The target is a tetratricopeptide repeat protein from the TACK group of archaea, possibly a single domain of it. The binder is a helical minibinder of 94 residues.

Target sequence: MSLPEIVSLINRGEYGTAINIMEKIVKDKSKPVKERLDYCVWIAECYKKMNDLKSGGDWYLEAVKIVLSQDIDLRLKAKQALPYCEKALENYREGGDALDVMEAVKLKQRLQELSK

Starting binder: SLKKELEELEKKLDKKIKEGKKLEKEYKEQEKKAAENGGKKEDIKKAAEIKKKLQKVKKKFNKIFKEYVKVLLEKNGGKENELSSDLLQFLKAQ

The site is mostly helical, spanning target K54, D58 and the stretch from L89 to Q112, with G96 and D97 in a loop. All structures and binding outcomes here are computed, and none has been measured. Changes always refer to the binder, and each variant is compared with the reference, the best design so far.

Problem: Binder D86 forms a salt bridge with target K108, Q89 rests on target R93, and F90 lies against target R93, D97, A98 and V101. What does D86V+Q89Y+F90S do?

Solution: Predicted affinity decreases sharply, and no reliable binding arrangement emerges. Removing a charge pair and a large contacting side chain together may be too costly.

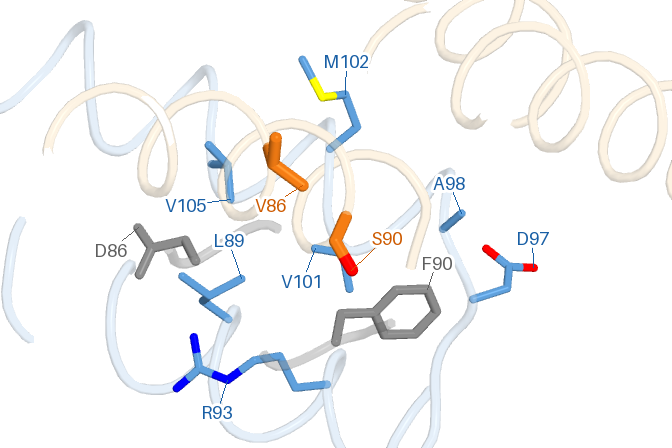
F90S and D86V overlaid on the reference pose near target R93, A98 and V101, with old side chains gray, new ones orange and target residues blue. The close-ups each come from a single predicted structure, whose polar contacts are dashed; the text goes by what most predictions agree on, which may be fewer bonds.

Problem: Binder N62 grazes target A98, while L83 sits against target V105 and Q109. How does N62I+L83F fare?

Solution: Predicted affinity is essentially unchanged, so the reference stays. Both new residues keep the old contacts, and binder D86 now touches target V105. There seems to be room for a ring at 83, with no evident reward.

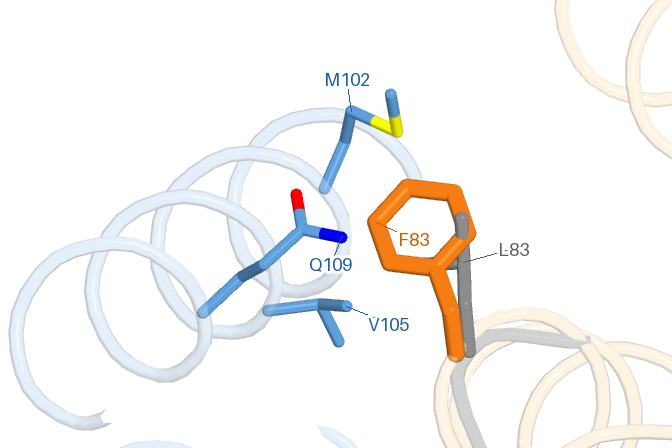
L83F beside target M102, V105 and Q109.

Problem: Binder I17 contacts target L99 and M102, and K21 forms salt bridges with target D100 and E103. What happens if they change along with F90, in I17A+K21E+F90Y?

Solution: There is a large decrease in predicted affinity, and the binder shifts. A17 hardly reaches target L99, E21 has no lasting contact, and binder D14 loses target K106, although Y90 hydrogen-bonds to the backbone of target A98. Less nonpolar contact and an acid facing acids are plausible causes.

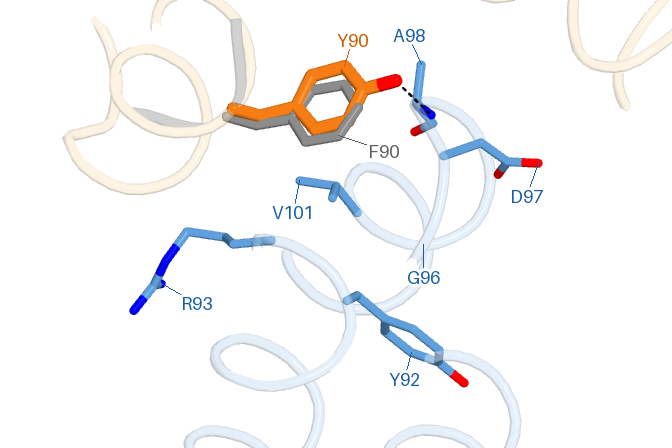
F90Y near target R93, D97, A98 and V101.

Problem: Binder F65 covers target A98 and M102, L87 meets target M102 and V105, and K21 pairs with target D100 and E103. What follows from K21R+F65S+L87R?

Solution: Predicted affinity decreases steeply, leaving no dependable pose. Position 21 keeps its charge, so the likelier trouble is placing polar side chains against the nonpolar patch around target M102.

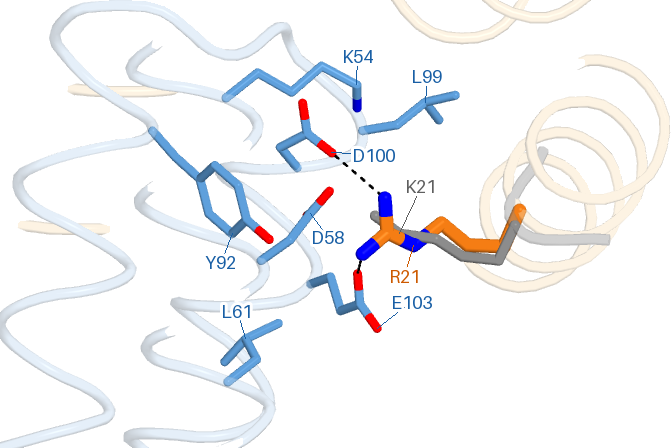
K21R near target K54, D58, D100 and E103.

Problem: Besides its salt bridges, binder K21 leans on target L99, and D86 pairs with target K108. What does K21R+D86E bring?

Solution: Predicted affinity increases, and this variant becomes the reference. R21 keeps the bridges to target D100 and E103 while leaving L99, and E86 switches to target R93. Binder E82 loses its hydrogen bond to target Q112. The longer side chains may reach opposite charges more comfortably, though neither change is tested alone. This also points to F65S or L87R in the previous variant.

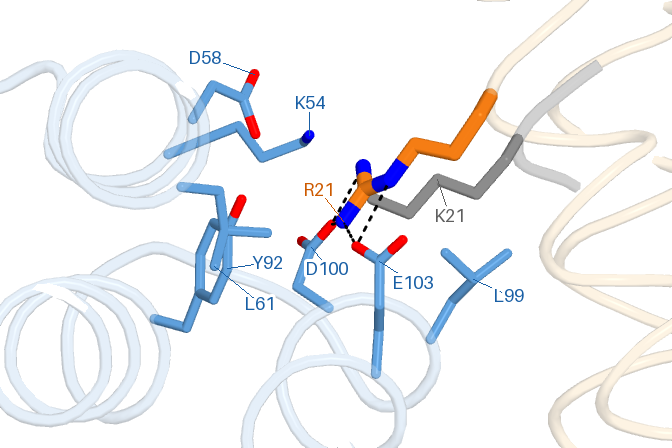
K21R beside target K54, L99, D100 and E103.

Problem: Binder R21 bridges to target D100 and E103, while K32 lies near the like charge of target K27. How does R21Y+K32R compare?

Solution: A large decrease in predicted affinity results. Neither new residue holds a contact, and binder I17 loses touch with target E103. Tyrosine cannot supply the positive charge that these acids appear to favor.

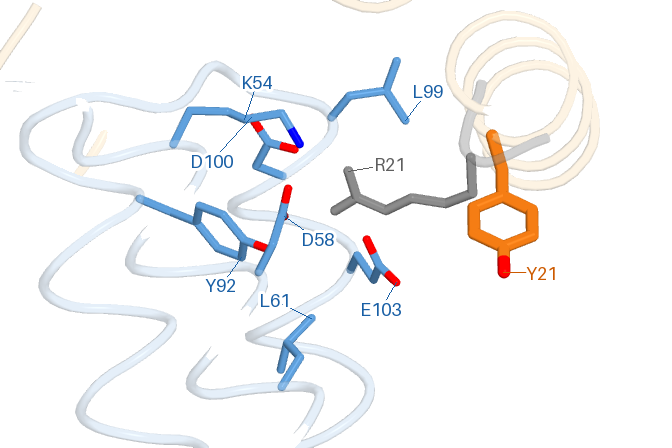
R21Y near target D58, D100 and E103.

Problem: Binder E24 pairs with target K54 but sits near target D58 and D100. Binder K58 pairs with target D97, and L83 now only brushes target V105 and Q109. What about E24Q+K58R+L83M?

Solution: Predicted affinity decreases greatly, even though M83 settles against target M102 and V105. Q24 gives up the salt bridge, and R58 keeps target D97 but comes close to target K54. That lysine thus trades an attractive neighbor for a repulsive one, which may explain the loss.

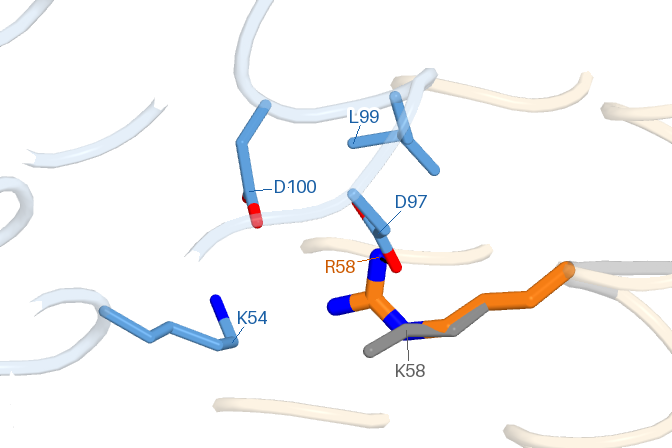
K58R near target K54, D97 and D100.

Problem: Binder K16 skims target L99, L83 lightly meets target V105 and Q109, and F90 rests on target R93, D97, A98 and V101. What is the effect of K16L+L83A+F90R?

Solution: Predicted affinity increases, and these changes are carried forward. R90 hydrogen-bonds to the backbone of target Y92 and R93 while still lying on A98 and V101. A83 contacts target Q109, and L16 remains marginal. Binder E10, L13 and E86 gain contacts with target K106, M102 and L89, respectively. Arginine can bond to backbone carbonyls at a helix end, but the gain may come from the overall fit.

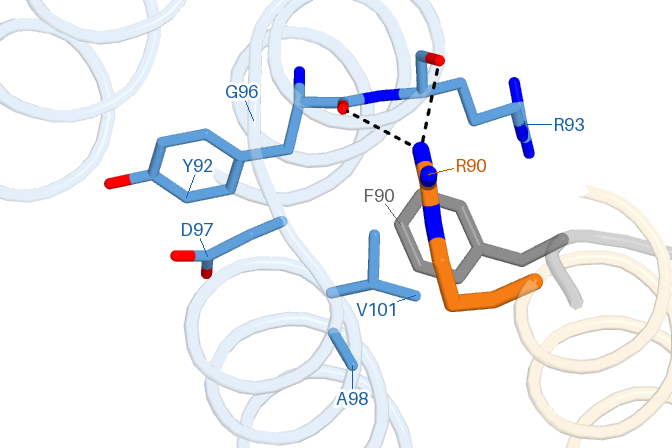
F90R beside target Y92, R93, A98 and V101.

Problem: Binder A83 touches target Q109, and L87 lies on target M102 and V105. What comes of A83V+L87A?

Solution: Predicted affinity decreases heavily. Neither position stays in contact, and binder E10, F65 and Y68 lose target K106, A98 and M102, respectively. Since larger residues at 83 have been tolerated, shortening L87 is the likelier cause.

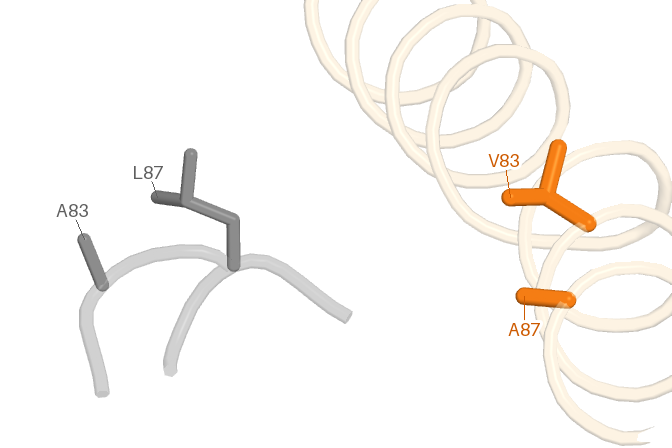
L87A and A83V with the old binder overlaid on the new pose, and no target residue near enough to draw.

Problem: Binder K40 and N81 sit in loops with no lasting target contact, while R90 bonds to the backbone of target Y92 and R93. How does K40A+N81E+R90F turn out?

Solution: The decrease in predicted affinity is large, with no trustworthy pose. Phenylalanine cannot make those hydrogen bonds, but earlier references carried it, so the loop changes may matter.

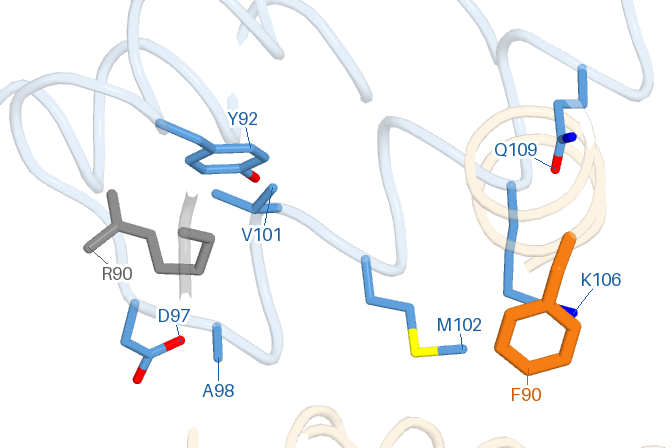
R90F overlaid on the reference pose near target Y92, A98 and V101.

Problem: Binder L73 and L88 make no regular contact with the target. What if they change together with the backbone-bonding R90, in L73V+L88Y+R90F?

Solution: Predicted affinity holds about level, and the reference is retained. V73 and Y88 stay clear of the target, while F90 lies against target R93, D97, A98 and V101. Contacts with target Q109 and L89 lapse. Aromatic packing apparently can replace arginine's hydrogen bonds, so R90F alone probably does not explain the previous result.

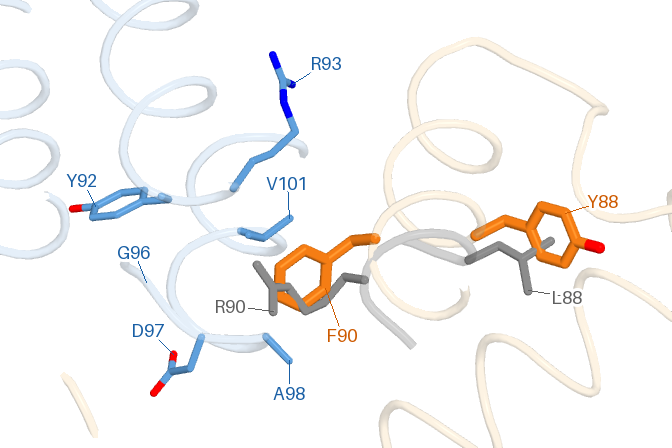
R90F and L88Y, with target R93, D97, A98 and V101.

Problem: Neither binder Q30 nor S85 consistently touches the target. What does Q30T+S85Q do?

Solution: Predicted affinity stays much the same, and the changes are not kept. Both positions remain off the interface, as suits a neutral polar exchange, though binder R90 adds contact with target D97.

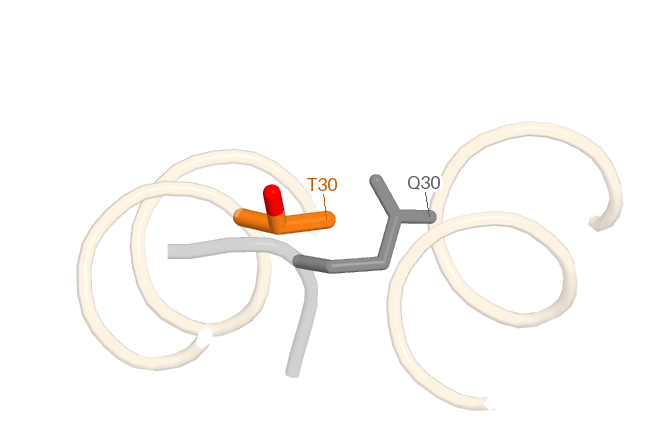
Q30T, with no target residue close enough to show.

Problem: Binder F61 covers target A98, L99 and M102, and Y68 touches target M102. Binder E86 pairs with target R93 and rests on L89 and V105. What results from F61Q+Y68F+E86I?

Solution: Predicted affinity decreases sharply, and the model finds no convincing pose. A polar amide on the nonpolar patch and the loss of the acid at 86 could each contribute.

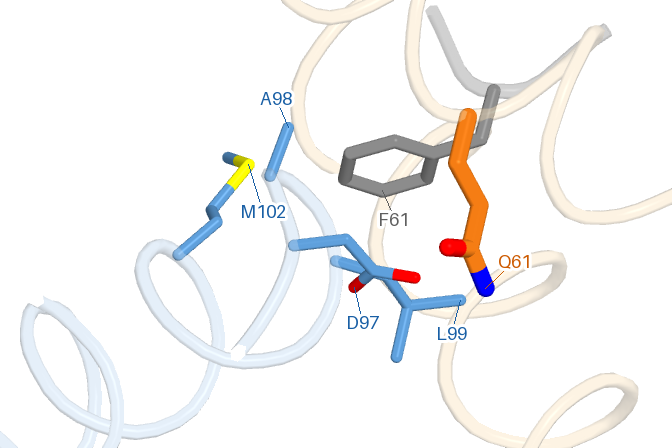
F61Q overlaid on the reference pose beside target A98, L99 and M102.

Problem: Binder F61 and Y68 both lie against target M102, with F61 also on A98 and L99. How does F61M+Y68W perform?

Solution: Predicted affinity decreases by a wide margin. M61 loses target A98, and W68 leaves M102 for target K106 and Q109. Binder L13 also leaves M102, while the salt bridges from binder E10 to target K106 and from R21 to target D58 disappear. The patch seems to need the right shape as well as nonpolar character.

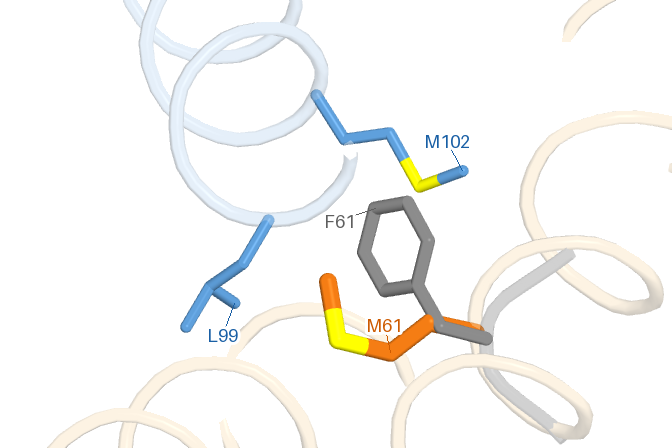
F61M near target L99 and M102, with the old binder overlaid on the new pose.

Problem: In the current reference, binder R21 bridges to target D58, D100 and E103, and R90 bonds to the backbone of target Y92 and R93. What does R21M+R90E give?

Solution: It gives a large decrease in predicted affinity and no reliable pose. Methionine cannot pair with the acids, and glutamate at 90 would face backbone carbonyls and target D97, so either change could be responsible.

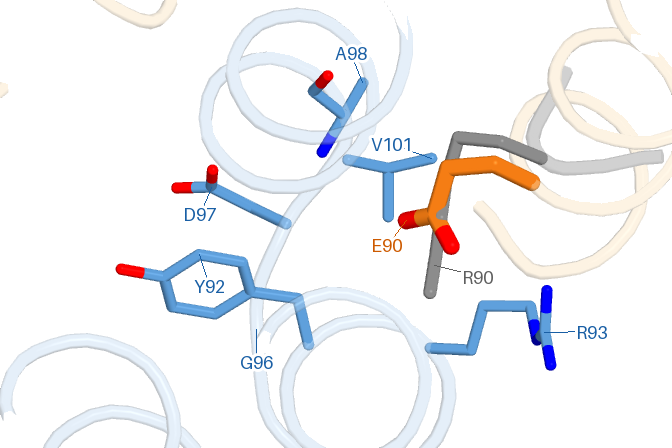
R90E near target Y92, R93 and D97.

Problem: Binder E42, in the second helix, and N81, in a loop, have no persistent target contacts. What happens with E42K+N81E?

Solution: Predicted affinity decreases greatly, with no credible pose. The contacts do not explain this. N81E also appears in the other variant with loop changes and a large loss, so it may disturb the turn into the third helix, though it is never tested alone.

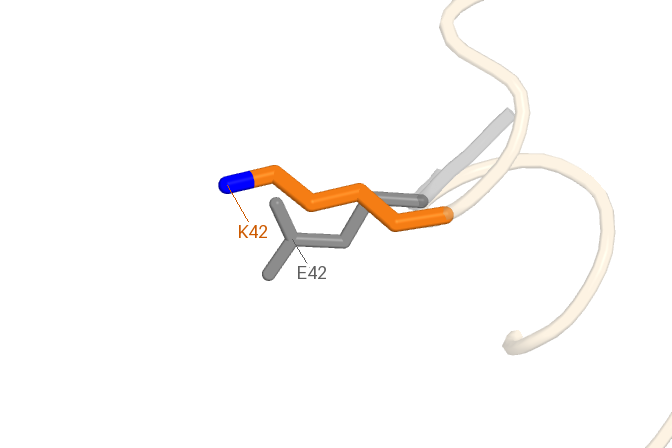
E42K overlaid on the reference pose, with no target residue within drawing range.

The best design carries K16L+K21R+L83A+D86E+F90R and has higher predicted affinity than the start, with a confidently modelled interface.

Final binder: SLKKELEELEKKLDKLIKEGRKLEKEYKEQEKKAAENGGKKEDIKKAAEIKKKLQKVKKKFNKIFKEYVKVLLEKNGGKENEASSELLQRLKAQ

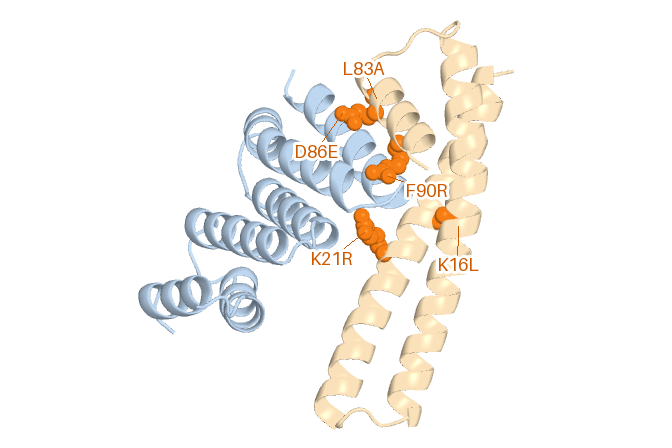
The final complex, with the target pale blue, the binder pale orange and side chains that differ from the start as orange spheres.

The predictions favor a well-fitted nonpolar center over target A98, L99, M102 and V105, supplied by binder L13, I17, F61, F65, Y68 and L87. Around it they favor complementary charges: arginine at binder 21 for target D58, D100 and E103, lysine at 58 for target D97, and acids at 10 and 14 for target K106, at 24 for K54, at 82 for K108 and at 86 for R93. Binder position 90 suits arginine or phenylalanine against target A98 and V101, while 83 accepts varied sizes.

Most of this evidence comes from combined changes. With that caution, the predictions argue against shrinking or reshaping the central side chains or making them polar, removing the positive charge at 21 or the acids at 24 and 86, and placing glutamate at 81 or 90.